# Mutating a minibinder against a bacterial response regulator

The target was a two-component response regulator from Enterobacterales, possibly a single domain of the protein.

Target sequence: MNRIVFVEDDAEVGSLIAAYLAKHDIDVIVEPRGDRAEDLILTTQPDLVLLDIMLPGKDGMTICRDLRHRWQGPIVLLTSLDSDMNHILALEMGACDYILKTTPPAVLLARLRLHLRQSEQTQQAKKSSGERAYAA

Starting binder sequence: MTLEEADKEALAATYRIIKNEDDRDEFILKLKMNKSSLKERAEVNRKDFPSEKEMENYVVRLYLRAFLRLLEEYLERKAAQ

Modelled complex:
């Protein structure tokens, strides 16, 4: 079962997303404060980080930039703002996706599954390549 | 009307109209994500409002419009089935 850390300060949103994803076999840990997110992520080692941009303490863009130096899994940003510039900036800071909060839940789920699958494929390729190199 | 009151009214209407439990759970999720997005967008533009109350009134109006749009979309989808 995949595990996601969801950084979101709105408890209602956090619990509803967690419940929806749990129905689809994704375990979710919700962290309501941006300034606590990095430590939780490094301790938990989730398969993906879902990150609201507007957070108390430390905003999601800053978390994304800082986290990328310390953790290499997929980071997906969740936002209320549809801005091409913010989208480009998010990808440059190391996010693998930038999704609107108004995105239908089934589409959100599909995009999260894609990034989880791609991350697993990258880890399998590194493991297989490393095993072949060692054996050779 | 406060945002809390509008939210309660929208939820009550949702439970009356959408009887399929999975459909209702998904609808509520969409509704709450729209509410969250509207609140954040209004806060980003806080200085465009003369007061917190006028900002809340704006959010309430858009939230209820989003509720009606989402409900119309649901009912159209059901009619096509």
């Amino acid at each position: 079962m995949n595990r996601i850390v969801f950084v979101e300060d709105d408890a209602e949103v956090g619990s509803l997303i967690a419940a929806y994803l749990a129905k689809h076999d994704i375990d979710v840990i919700v962290e309501p404060r941006g300034d606590r997110a990095e430590d939780l992520i490094l301790t938990t080692q989730p398969d993906l980080v879902l990150l609201d941009i507007m957070l108390p303490g430390k905003d999601g863009m800053t978390i994304c930039r800082d986290l990328r130096h310390r953790w290499q899994g997929p980071i997906v940003l969740l936002t209320s703002l549809d801005s091409d510039m913010n989208h480009i900036l998010a990808l440059e800071m190391g996010a693998c996706d930038y999704i609107l909060k108004t995105t239908p839940p089934a589409v959100l789920l599909a995009r999260l599954r894609l990034h989880l699958r791609q991350s697993e494929q990258t880890q399998q390729a590194k493991k297989s390549s490393g095993e072949r190199a060692y054996a050779a | 009307m406060t945002l809390e009151e509008a939210d309660k009214e929208a939820l009550a209407a949702t439970y009356r109209i959408i009887k399929n439990e999975d459909d209702r759970d998904e609808f509520i999720l969409k509704l709450k994500m729209n509410k969250s997005s509207l609140k954040e967008r209004a806060e980003v533009n806080r200085k465009d409002f003369p007061s917190e109350k006028e900002m809340e009134n704006y959010v309430v109006r858009l939230y209820l419009r989003a509720f009606l749009r989402l409900l119309e979309e649901y009912l159209e989808r059901k009619a096509a089935q």

All structures and binding outcomes described here were predicted by computation, and none was measured.

## Binder position 36 and its surroundings

The first mutant, S36L/E54D, was predicted to diminish binding greatly. In the starting binder, S36 on the second helix formed a hydrogen bond to target K101, which a leucine side chain cannot make. Binder E54, on the third helix, had no consistent contact with the target. The mutant could not be placed reliably on the target, and the starting design remained the parent sequence.

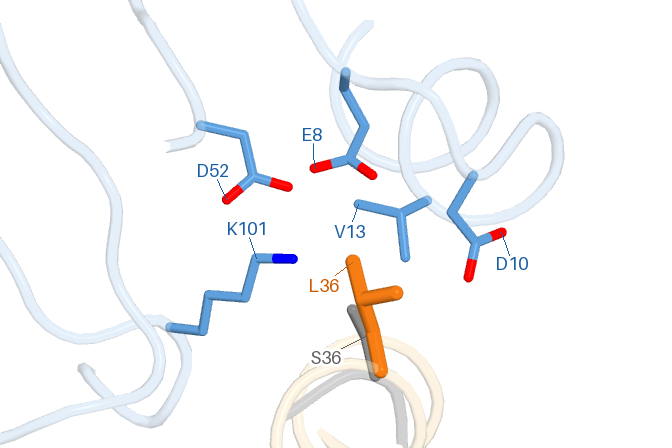
S36L overlaid on the parent's pose near target D10, V13 and K101, with the old side chain gray, the new one orange and target residues blue. These views use one predicted model apiece and draw its polar contacts as dashes; the text follows the consensus of the predictions, so the two can differ.

S36L/R41I also scored far below the parent sequence. Besides the serine hydroxyl, it removed a binder arginine that had rested against target S80, and no dependable binding arrangement emerged. The shared leucine was an obvious suspect, but neither mutant had tested it alone.

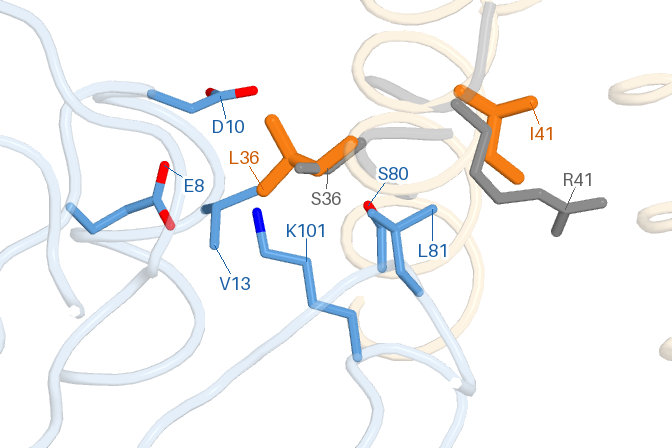
S36L/R41I overlaid on the parent's pose, with target V13, S80, L81 and K101.

With K30H/N34T/S36L, the modelled interaction became much stronger. Binder K30 had touched target P105, whereas H30 lay against both P104 and P105 and hydrogen-bonded to the backbone of target T102. Binder T34 settled against T102, which N34 had only grazed. Binder L36 exchanged the serine's hydrogen bond for packing against target D10, V13 and K101. The unchanged binder E26 also gained contacts with target Y20 and P105 and a hydrogen bond to the A106 backbone.

A closer fit to the target's T102 loop may have positioned the helix so that leucine became useful, although the credit could not be divided among the mutations. This mutant became the parent sequence.

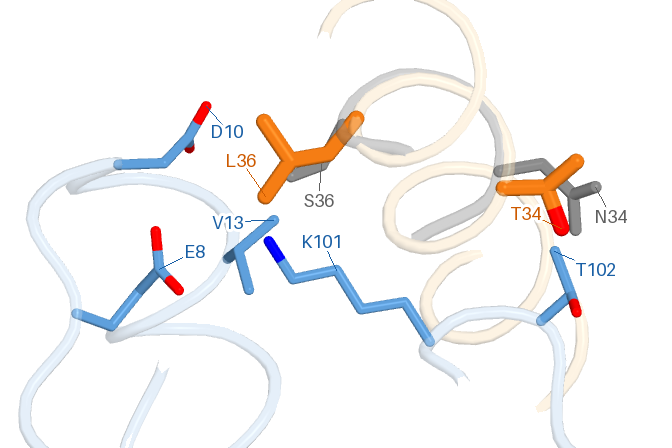
S36L and N34T beside target D10, V13, K101 and T102.

Adding D23E/Y58H increased predicted affinity further. Neither binder position 23, on the second helix, nor 58, on the third, made a persistent target contact before or after, so the contacts did not explain the gain. Both mutations were carried forward with the previous three in the new parent sequence.

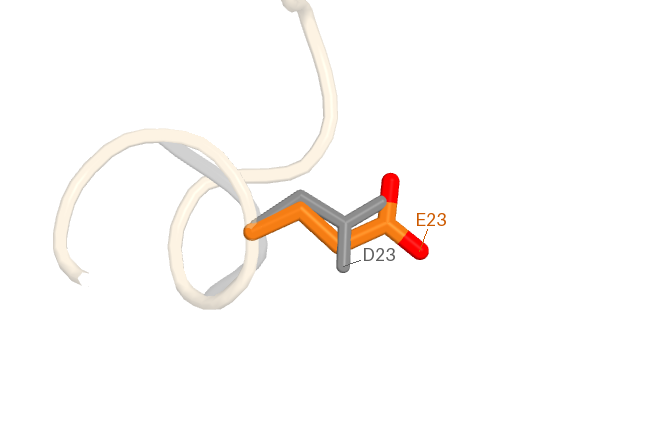
D23E on the binder, with no target residue near enough to be drawn.

## The face opposite target V13, Y20 and K23

D22V/E26M weakened the modelled interaction sharply. In the parent sequence, binder D22 formed a salt bridge with target K23, while binder E26 met target Y20, P105 and the A106 backbone. The mutant had no reliable placement. Nonpolar side chains could reproduce neither the salt bridge nor the glutamate's hydrogen bonding, a plausible reason for the loss.

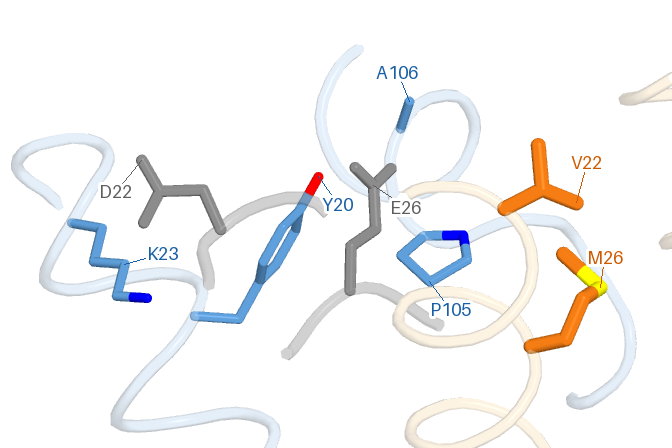
D22V/E26M superimposed on the parent's pose, with target Y20, K23, P105 and A106.

For M33E/L36E, predicted affinity decreased steeply. Binder M33 had nestled among target V13, I17, L78 and K101, with binder L36 one helical turn away against target D10, V13 and K101. No convincing complex was obtained. Burying two carboxylates on this largely nonpolar patch, beside an aspartate, probably cost more than the nearby lysine could repay.

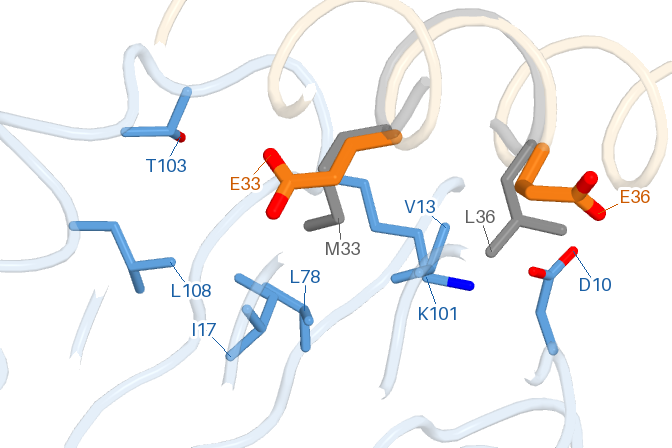
M33E/L36E overlaid on the parent's pose among target D10, V13, I17, L78 and K101.

The triple mutant D22F/E26L/K32L scored far below the parent sequence. Binder K32 had lain against target E12 and L16, forming a salt bridge with E12. Replacing it along with D22 and E26 stripped away the charged groups facing target E12, K23 and A106, and the binder's position became uncertain. Extra hydrophobic surface apparently did not compensate.

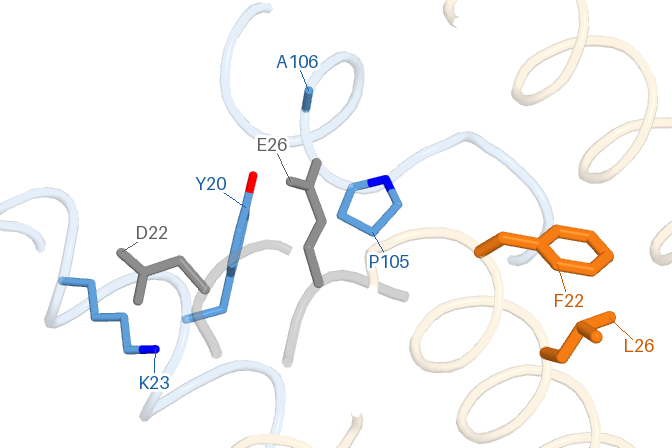
D22F and E26L superimposed on the parent's pose near target Y20, K23, P105 and A106.

The modelled interface deteriorated severely with E26W/L36H/E40F. Binder E40 had touched target M54, hydrogen-bonded to S80 and paired with K101, despite lying near the acidic target residues E8 and D52. The mutant adopted a different pose, in which none of the new side chains kept a steady hold on the target. Three rings may have been too bulky for the original arrangement.

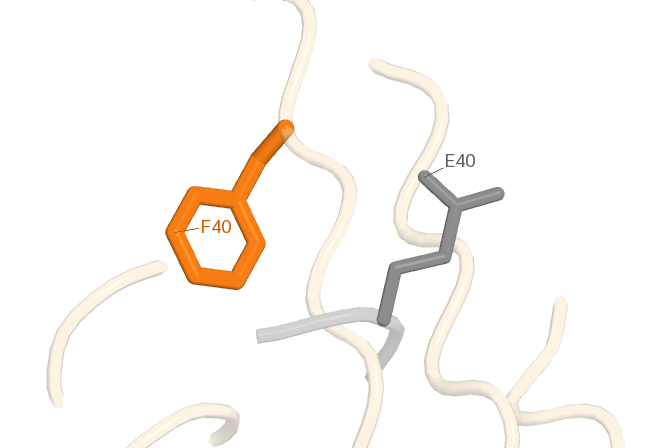
E40F with the parent binder laid onto the mutant's pose and no target residue close enough to draw.

E26M/L29S/R41N was predicted to diminish binding substantially. Binder L29 had fitted against target L16, I17, Y20 and P105, a hydrophobic surface poorly suited to a small, polar serine. Binder E26 and R41 had hydrogen-bonded to the target backbone at A106 and S80, respectively. With all three changed, the model found no trustworthy pose, and their separate effects remained unknown.

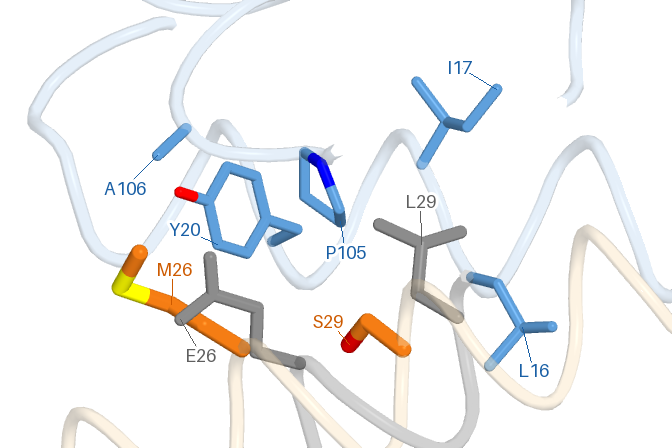
L29S and E26M with target L16, I17, Y20, P105 and A106.

D22S/E26K/L36V made the modelled interaction much weaker. Binder S22 lost the salt bridge to target K23, and binder K26 still touched target Y20 and P105 but no longer bonded to the A106 backbone. Binder V36 reached only target V13, giving up D10 and K101. Valine's shorter reach suggested that length mattered at position 36, although any of these losses could have contributed.

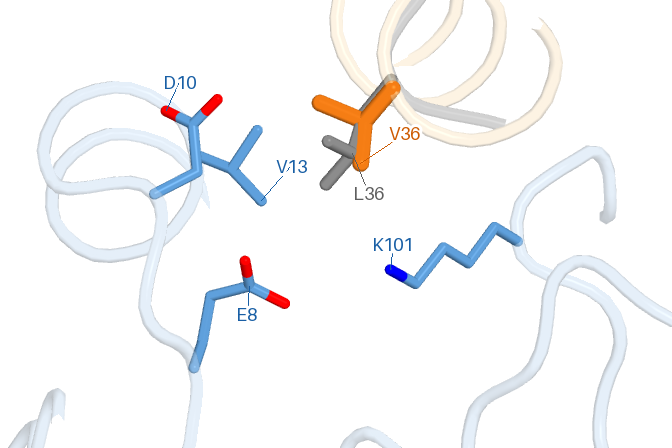
L36V beside target E8, D10, V13 and K101.

A large decrease in predicted affinity followed L29A/L36G. Both binder leucines were cut back, one from the patch around target L16 and I17 and the other from beside target V13, and the complex could not be modelled with confidence. Lost nonpolar packing was a likely cause, and glycine may also have destabilized the binder helix.

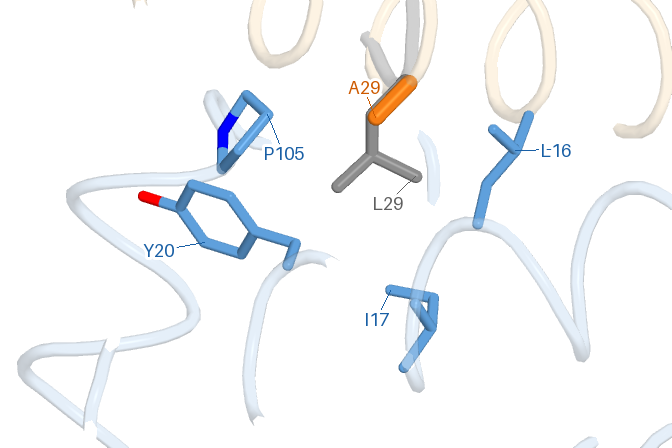
L29A overlaid on the parent's pose, facing target L16, I17, Y20 and P105.

## The target loops and their neighbouring helices

L29K/K35A/E40H scored far below the parent sequence. It put a charge where binder L29 had met hydrophobic residues, and it removed the salt bridges from binder K35 to target E12 and from binder E40 to target K101. Each change was a plausible liability, but no well-defined pose was available to distinguish them.

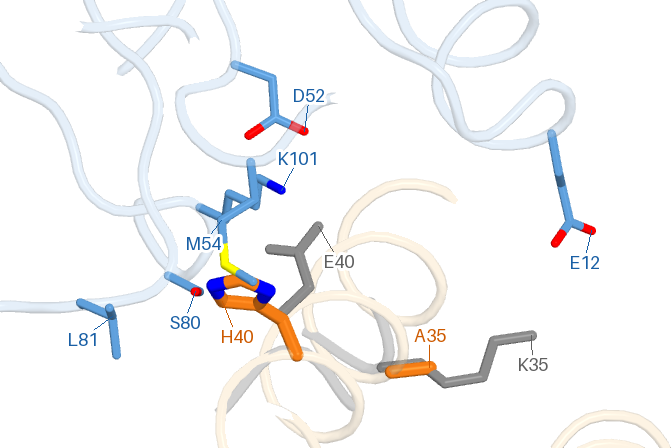
E40H and K35A superimposed on the parent's pose, with target E12, D52, M54, S80 and K101.

With H30V/L36E/R41Y, the modelled interface deteriorated greatly. Binder H30 and R41 had hydrogen-bonded to the backbones of target T102 and S80, in separate loops, and the mutant could not be positioned reliably. Valine has no polar group to stand in for histidine, while glutamate at position 36 may have been repelled by target D10.

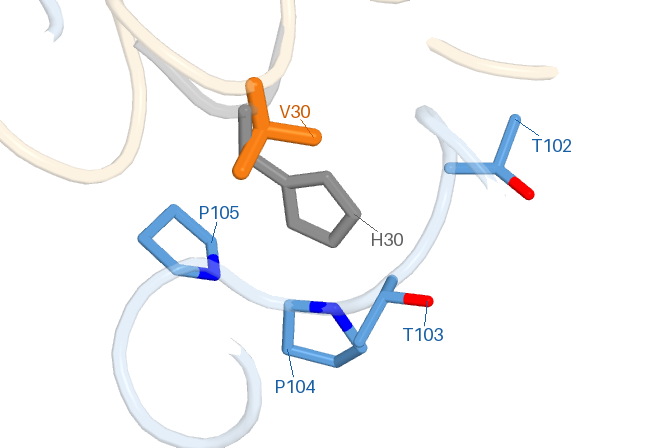
H30V overlaid on the parent's pose beside target T102, T103, P104 and P105.

T34V/E40D left predicted affinity essentially unchanged. Binder V34 rested on target T102 as threonine had, suggesting that shape mattered more there than the hydroxyl. Binder D40 retained the contact with target M54, the hydrogen bond to S80 and the salt bridge to K101, and was no longer close to E8. Elsewhere, binder E26 lost its bond to target A106. With no net advantage, these mutations were not carried forward.

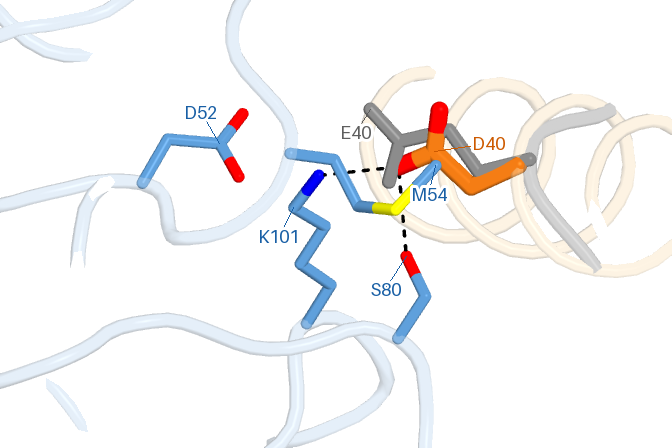
E40D among target D52, M54, S80 and K101.

H30D/E72D was predicted to diminish binding sharply. Binder D30 kept contact with target P105 but lost P104 and the T102 backbone bond. Binder T34 also came away from T102, and binder E26 switched its hydrogen bond from target A106 to Y20. Position 72, on the binder's third helix, had no regular target contact in either form, making H30D the likelier cause.

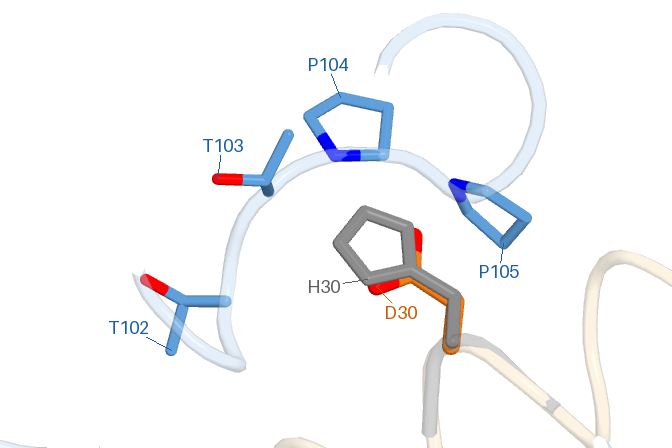
H30D next to target T102, T103, P104 and P105.

The modelled interaction was far weaker for E26W/R41K/V44F. Binder W26 touched target Y20 but lacked the glutamate's contacts with P105 and A106. Binder K41 merely brushed target S80 and L81, losing the arginine's backbone hydrogen bond despite having the same charge. Binder F44 lay against target L81, whereas valine had met M54. The larger side chains had thus displaced or lost existing contacts.

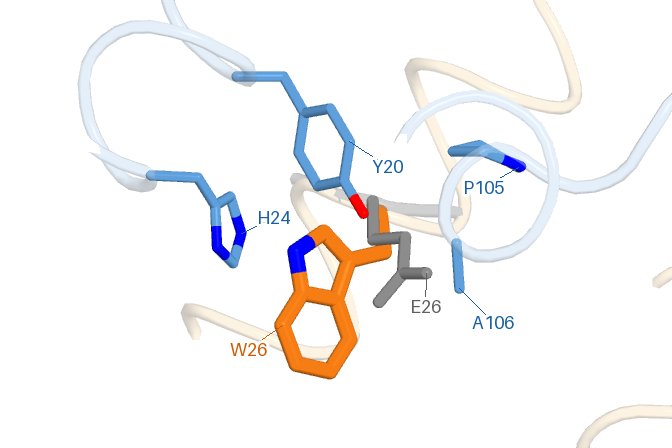
E26W with target Y20, H24, P105 and A106.

H30K/T34N/L36S, which restored three starting residues, greatly decreased predicted affinity. Binder K30 touched only target P105, binder N34 scarcely reached target T102, and binder S36 recovered its hydrogen bond to target K101 at the expense of the leucine's packing. The bond from binder E26 to target A106 disappeared as well. The reversal supported the value of H30, T34 and L36 as a group, even with D23E/Y58H present.

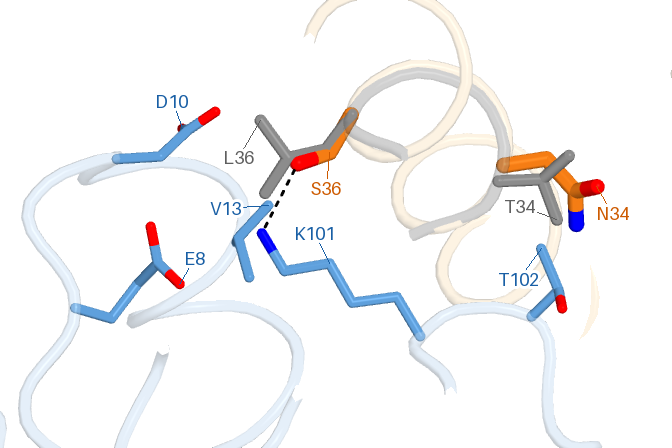
L36S and T34N beside target D10, V13, K101 and T102.

L29I/E40M scored far below the parent sequence. Binder I29 retained target L16, Y20 and P105 but missed I17. Binder M40 lay against target M54 and S80 and avoided the nearby like charges, but gave up the S80 hydrogen bond and K101 salt bridge. Binder R41 and V44 lost their packing, and E26 its bond to target A106. New hydrogen bonds from binder E26 to target Y20 and from binder S37 to the target S80 backbone evidently did not make up the difference.

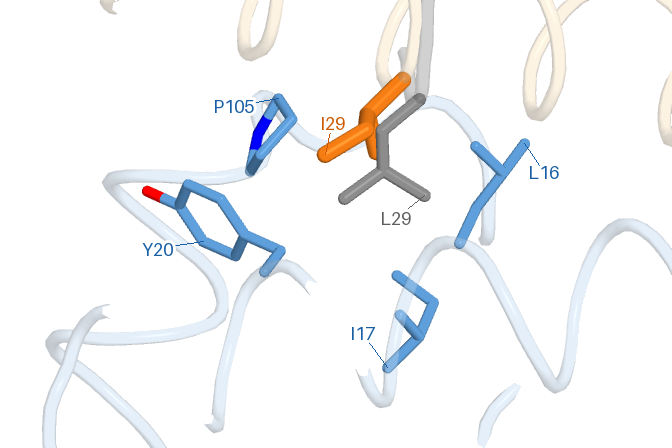
L29I against target L16, I17, Y20 and P105.

## The interface as a whole

The best design was the fourth mutant, carrying D23E/K30H/N34T/S36L/Y58H relative to the start. It scored far above the starting binder, and its interface was predicted with confidence.

Final binder sequence: MTLEEADKEALAATYRIIKNEDERDEFILHLKMTKLSLKERAEVNRKDFPSEKEMENHVVRLYLRAFLRLLEEYLERKAAQ

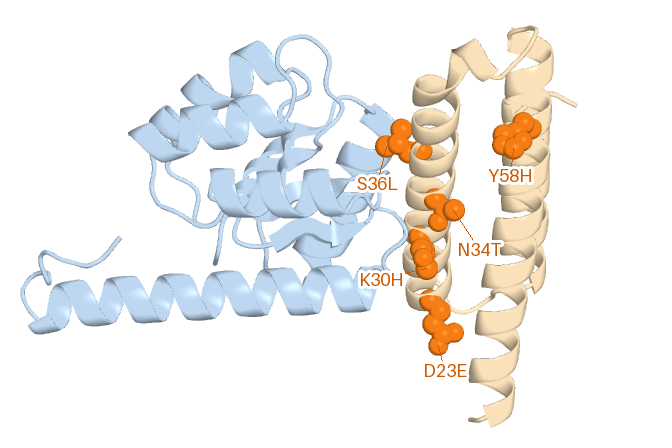
The final complex, with the target pale blue, the binder pale orange and side chains that differ from the start as orange spheres.

The predictions favored an interface carried by the binder's second helix, with nonpolar L29, M33 and L36 covering the surface around target V13, L16, I17 and Y20. Beside this core, they favored histidine at binder position 30, able to pack against prolines and bond to the target T102 backbone, and a small branched residue, threonine or valine, at 34. Leucine at 36 was part of a gain only when introduced with H30 and T34.

Around the core, the preferred design paired binder D22 and D25 with target K23, and binder K32 and K35 with target E12. An acidic residue at binder position 40 engaged target S80 and K101, binder E26 and R41 reached the target backbone, and binder V44 covered target M54.

Because every mutant combined mutations, these preferences for individual positions remained inferences. Taken together, the predictions argued against charging or shrinking the nonpolar core, replacing H30, and exchanging the surrounding charged residues for hydrophobic or bulky aromatic ones.